# Reading an antibody interface on a SAV0927 family protein

The surface this antibody Fv covers belongs to a SAV0927 family protein from Priestia. It spans a helix near the end of the chain, a neighboring acidic stretch, and a patch of strand and loop residues.

Target: MLQEKETPIVYYYCIATDDCRYDFSIIYSNMFCGKAMVIFIQTGNMALLCSDDMEDEELQIEKLGIKIVDIIQCKTFLQLVLQQI

Starting design: VH: QVQLLESGGKLVKPGGSLRLSCAASGFTISEYQMIWIRQAPGKGLEWISYISRITDRKIYADSLMGRFTISRDNAKNSLYLQMNSLRTEDTAVYYCARLPNWFYLGGQITATDQHWGQGTLVTVSS VL: DIVMTQSPLSLPVTPGEPASISCRSSQSLNKGTLVVFLEWYLQKPGQSPQLLIYLASNRASGVPDRFSGSGSGTDFTLKISRVEAEDAGVYYCMQRYKHPWTFGGGTKVEIK

H: and L: mark the binder's heavy and light chains, each numbered sequentially; unprefixed residues are the target's. All structures and outcomes here come from computation, not experiment. Each step is compared with the working design, the best so far.

## 1. CDR-H3

What follows from H:Trp102Tyr/H:Tyr104Leu/H:Leu105Glu?

Result: Predicted binding is essentially unchanged, and the starting design stays. H:Tyr102 keeps Leu80 but loses the hydrogen bond to Gln83, while H:Leu104 retains only Phe77. Neither residue at H:105 makes a lasting contact. The lost contacts seem dispensable or offset elsewhere.

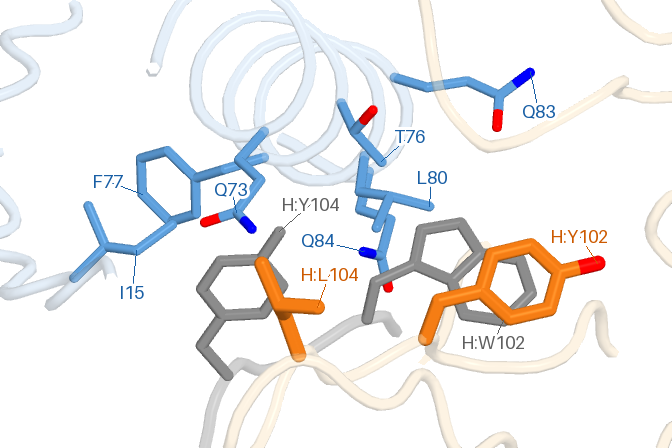
H:Trp102Tyr and H:Tyr104Leu near Phe77, Leu80 and Gln83, with old side chains gray, new ones orange and target residues blue. These views use one predicted model apiece and draw its polar contacts as dashes; only those that persist from model to model count as bonds in the text.

## 2. CDR-H3 and CDR-L1

How does H:Trp102Thr/L:Lys31Leu/L:Leu34Ser fare?

Result: It scores below the working design and cannot be placed reliably on the target. H:Trp102 had covered Leu80 and Gln84, L:Leu34 lay against Ile72 and Thr76, and L:Lys31 only grazed the surface. Shrinking two helix contacts together may be the cost.

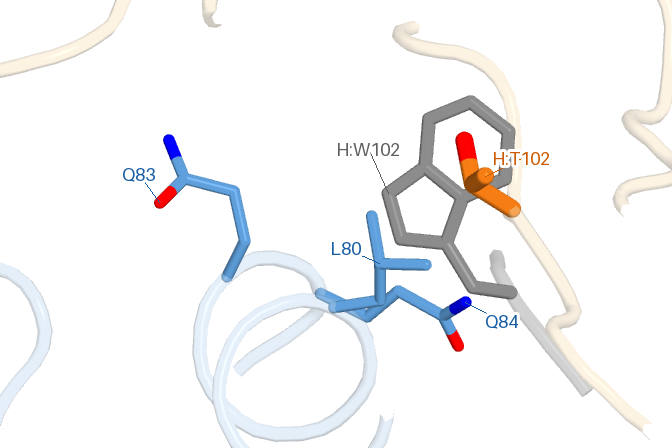
H:Trp102Thr with Leu80, Gln83 and Gln84.

## 3. CDR-H2 and CDR-L3

What does H:Ile54Phe/H:Thr55Ile/L:Lys98Arg do?

Result: Predicted binding is improved, and all three substitutions carry forward. H:Phe54 reaches beyond Ile9 to Tyr11 and Tyr28. H:Ile55 trades a hydrogen bond to the Ile85 backbone for packing against Tyr28, Ser29 and Ile85. L:Arg98 adds a salt bridge with Asp52 to the one with Glu55. Any of these could contribute.

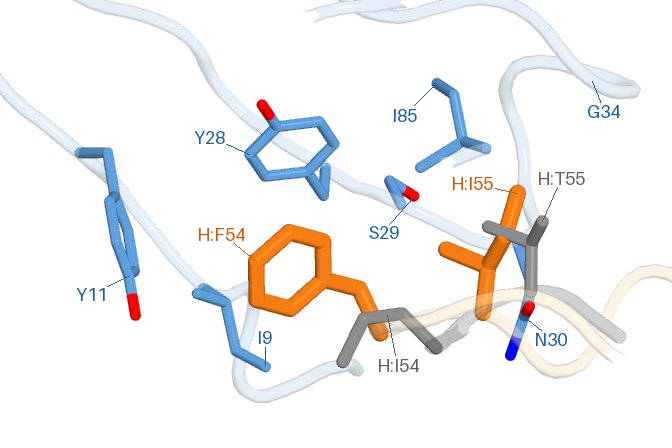
H:Ile54Phe and H:Thr55Ile beside Ile9, Tyr11, Tyr28 and Ile85.

## 4. CDR-H2

What happens with H:Arg57Asn?

Result: Predicted binding stays about level, so arginine remains. Both side chains hydrogen-bond to the Ile85 backbone, which a neutral amide can do without a charge.

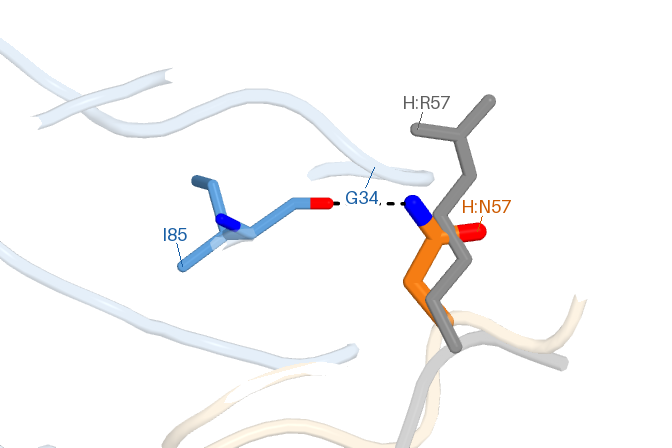
H:Arg57Asn near Gly34 and Ile85.

## 5. CDR-H2, CDR-L1 and CDR-L3

Where does H:Arg53Gln/L:Lys31His/L:Arg96Ser lead?

Result: It scores far below the working design, with no dependable bound arrangement. The original residues touched Gln84, Glu55 and Gln83, respectively. Removing three positive charges facing an acidic target may matter, but their effects cannot be separated.

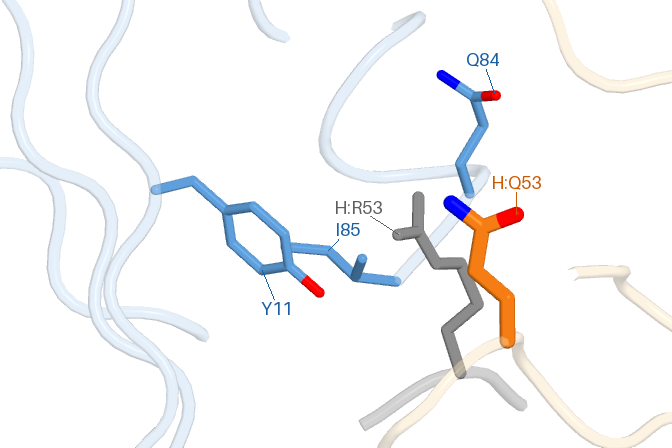
H:Arg53Gln with Tyr11, Gln84 and Ile85.

## 6. CDR-L3

How does the complex respond to L:Trp101Tyr?

Result: The substitution is predicted to stabilize the complex and joins the working design. Tryptophan only brushed Gln83, whereas tyrosine hydrogen-bonds to it, probably through its hydroxyl. New hydrogen bonds also appear elsewhere, to Ile85, Asn30 and Glu55.

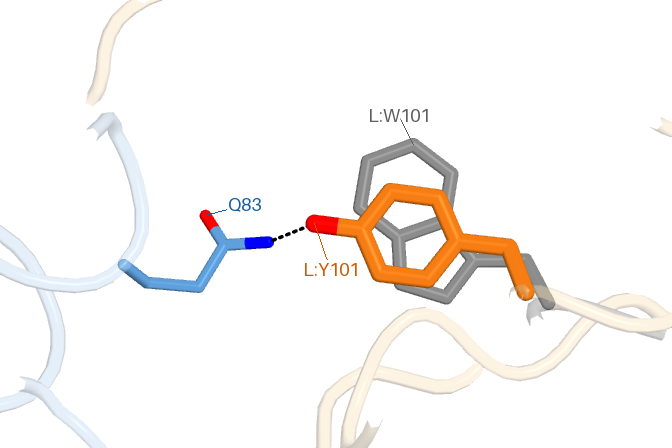
L:Trp101Tyr beside Gln83.

## 7. CDR-L3

What is the effect of L:Arg98Ala?

Result: Predicted binding is reduced. Arginine by now forms salt bridges with Asp52, Glu55 and Asp56, and alanine reaches none of them. This acidic cluster appears to reward a long, positive side chain.

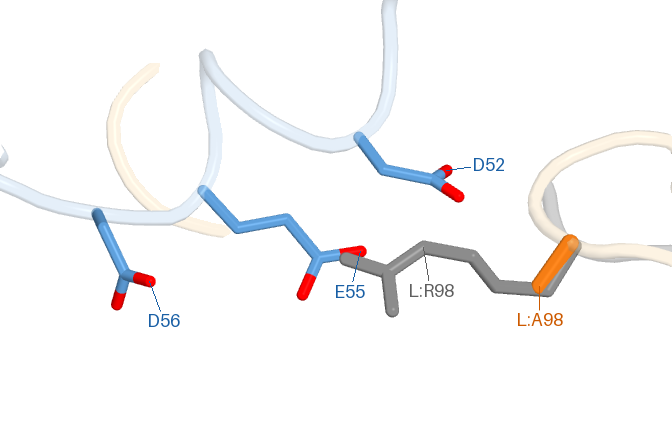
L:Arg98Ala facing Asp52, Glu55 and Asp56.

## 8. CDR-L1

What comes of L:Thr33Tyr?

Result: The variant scores below the working design. Tyrosine preserves threonine's contacts with Lys75, Thr76 and Gln79 but loses its packing and hydrogen bond with Glu55. A small hydroxyl-bearing residue seems better able to link the two helices.

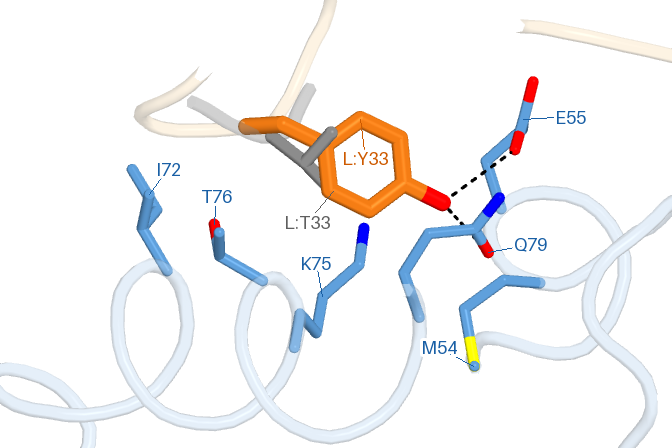
L:Thr33Tyr among Glu55, Lys75, Thr76 and Gln79.

## 9. CDR-H3, CDR-L1 and CDR-L3

How does H:Ile109Tyr/L:Leu34Gln/L:Arg96His compare?

Result: The trio is predicted to destabilize the complex. Yet H:Tyr109 extends from Leu80 to Thr76 and Phe77, L:Gln34 adds Gln73, and L:His96 gains another hydrogen bond to Gln83. CDR-H2 loses bonds to Gln84 and Ile85, but the contacts do not clearly explain the decline.

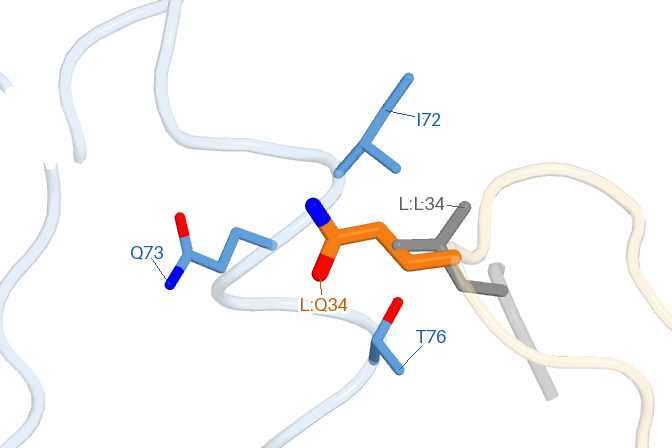
L:Leu34Gln with Ile72, Gln73 and Thr76.

## 10. CDR-H2 and CDR-L3

What does H:Phe54Val/H:Asp56Gln/L:Arg98Tyr bring?

Result: Predicted binding is sharply reduced. H:Val54 keeps phenylalanine's partners and adds Ile85, but H:Gln56 loses the backbone bond to Asn30, and L:Tyr98 forfeits arginine's salt bridges. Step 7 suggests that the lost charge is part of the reason.

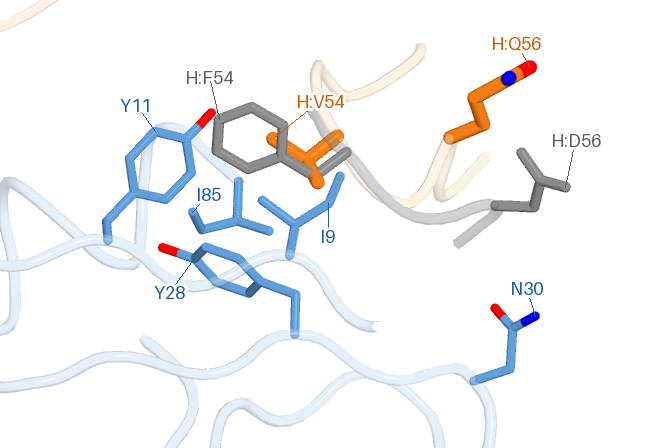
H:Phe54Val and H:Asp56Gln near Ile9, Tyr11, Tyr28 and Asn30.

## 11. CDR-H2

What about H:Phe54Leu?

Result: Leucine scores below phenylalanine. Both meet Ile9, Tyr11 and Tyr28, but nearby contacts with Asn30 and Ile85 disappear. An aromatic ring may fit the two tyrosines more closely and steady the loop.

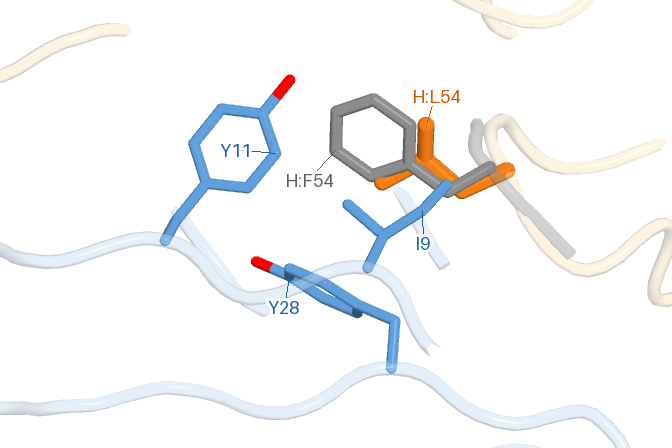
H:Phe54Leu against Ile9, Tyr11 and Tyr28.

## 12. CDR-L1

What does L:Gly32Asp change?

Result: It scores above the working design and is retained. Aspartate keeps glycine's backbone bond to Glu55 and adds a salt bridge with Lys75. That gain apparently outweighs the nearby like charges of Glu55 and Glu58, and the loss of L:Arg98's bridge to Glu55.

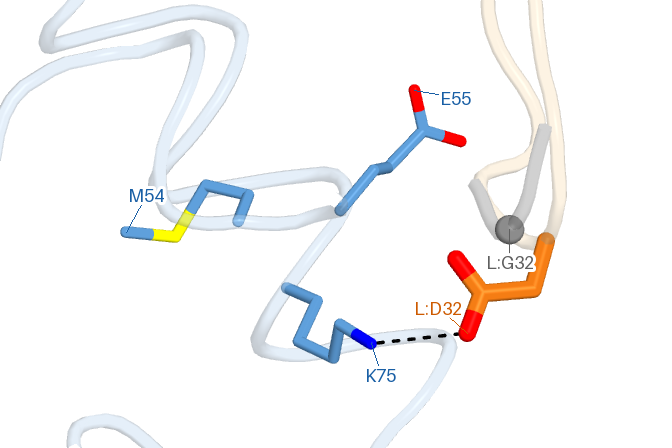
L:Gly32Asp near Met54, Glu55 and Lys75.

## 13. CDR-H2

How does H:Arg57Asn behave in this background?

Result: Predicted binding is again about unchanged, and the substitution is not adopted. Asparagine reproduces both the packing against Gly34 and the bond to the Ile85 backbone.

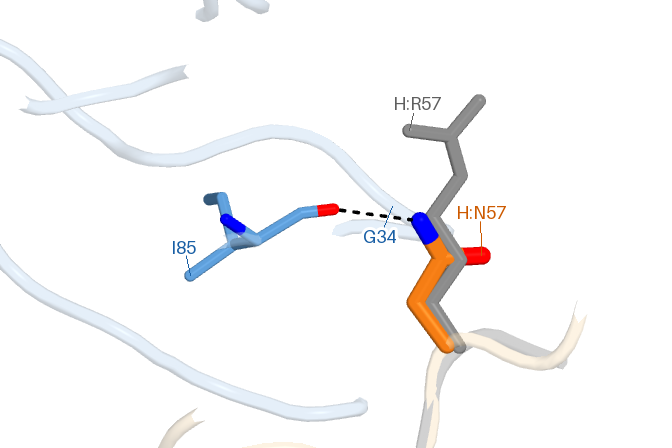
H:Arg57Asn beside Gly34 and Ile85.

## 14. CDR-H2 and CDR-L3

What follows from H:Phe54Leu/H:Asp56Asn/L:Tyr101Thr?

Result: Predicted binding is reduced. H:Leu54 and H:Asn56 keep their predecessors' partners, but the shorter L:Thr101 no longer reaches Gln83. The decline agrees with steps 6 and 11, though each substitution's share is unknown.

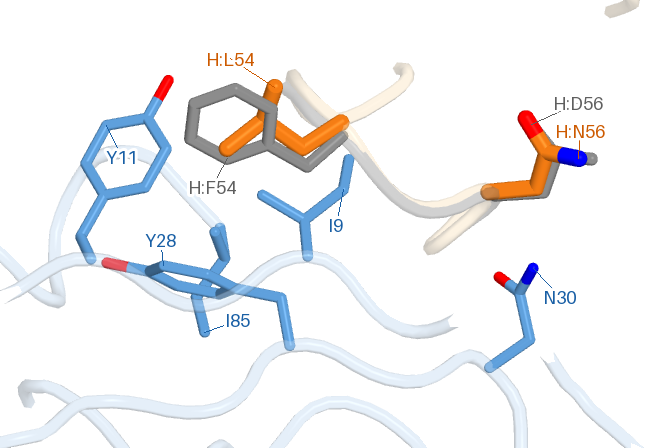
H:Phe54Leu and H:Asp56Asn with Ile9, Tyr11, Tyr28 and Asn30.

## 15. CDR-H2

What happens with H:Ile55Lys?

Result: This substitution is predicted to destabilize the complex greatly. Isoleucine nestles among Tyr28, Ser29, Asn30 and Ile85, while lysine merely skims Asn30, and neighboring backbone bonds to Gln84 and Asn30 vanish. A flexible, charged side chain probably cannot replace that compact hydrophobic packing.

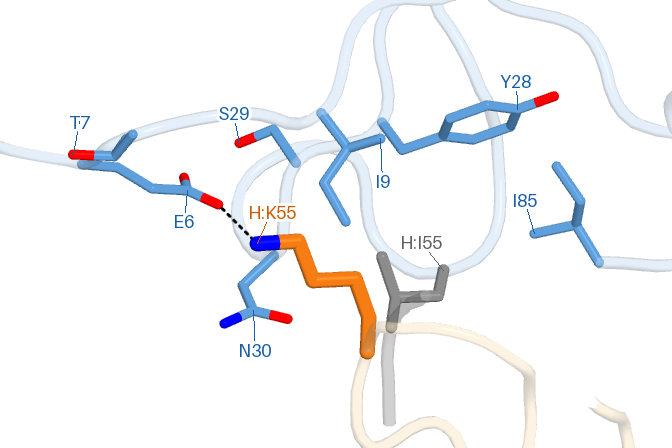
H:Ile55Lys near Tyr28, Ser29, Asn30 and Ile85.

## 16. CDR-H2, CDR-L1 and CDR-L3

How does H:Tyr50Phe/L:Leu34Asn/L:Tyr97Lys fare?

Result: It scores below the working design. Lacking a hydroxyl, H:Phe50 loses the bond to the Ile85 backbone, and L:Asn34 lets go of Ile72 and Thr76. L:Lys97 swaps a hydrogen bond with Glu55 for a salt bridge, which seems insufficient compensation.

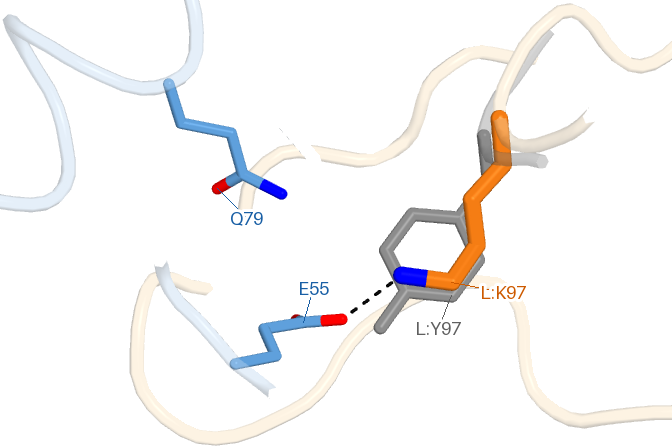
L:Tyr97Lys with Glu55 and Gln79.

## 17. CDR-H2 and CDR-L1

Where does H:Ile55Phe/L:Lys31Asp/L:Asp32Tyr lead?

Result: Predicted binding is greatly reduced. H:Phe55 gains Ile9 but leaves Ile85. L:Asp31 replaces lysine's contacts with Glu55 by a like-charge approach, and L:Tyr32 touches Lys75 without aspartate's salt bridge. Altered shape and charge may both contribute.

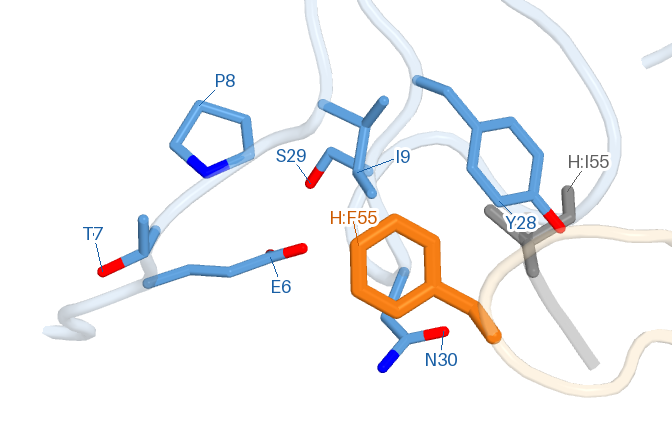
H:Ile55Phe near Ile9, Tyr28, Ser29 and Asn30.

## What the predictions favor

The best design comes from step 12 and carries H:Ile54Phe/H:Thr55Ile/L:Gly32Asp/L:Lys98Arg/L:Trp101Tyr. It scores far above the start, with moderate confidence in its modelled interface.

Final design: VH: QVQLLESGGKLVKPGGSLRLSCAASGFTISEYQMIWIRQAPGKGLEWISYISRFIDRKIYADSLMGRFTISRDNAKNSLYLQMNSLRTEDTAVYYCARLPNWFYLGGQITATDQHWGQGTLVTVSS VL: DIVMTQSPLSLPVTPGEPASISCRSSQSLNKDTLVVFLEWYLQKPGQSPQLLIYLASNRASGVPDRFSGSGSGTDFTLKISRVEAEDAGVYYCMQRYRHPYTFGGGTKVEIK

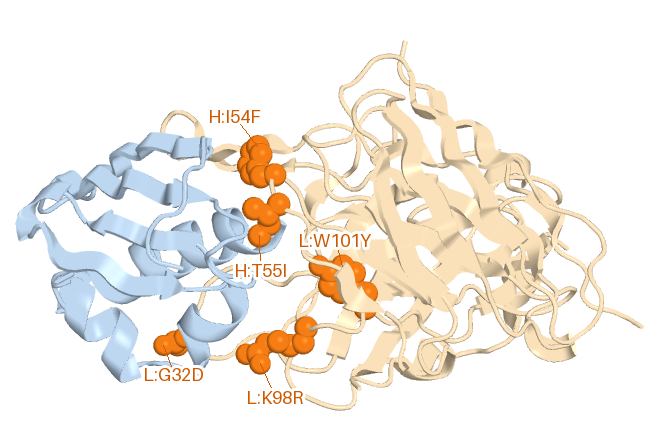
The whole final complex, with the target pale blue, the binder pale orange and side chains that differ from the start as orange spheres.

On the strand and loop patch, the predictions favor an aromatic ring at H:54 against Ile9, Tyr11 and Tyr28, and a branched hydrophobe at H:55 between Tyr28 and Ile85. H:57 accepts either arginine or asparagine as a hydrogen-bond donor.

Around the helices, they favor arginine at L:98 for Asp52 and Asp56, aspartate at L:32 for Lys75, threonine at L:33 between Glu55 and Gln79, and tyrosine at L:101 for Gln83. H:Arg53, H:Trp102 and L:Leu34 also line the interface, but are changed only in combinations, so their individual importance is less certain.

The predictions argue against trading the ring at H:54 for an aliphatic side chain, putting lysine at H:55, placing tyrosine at L:33 or removing the charge at L:98.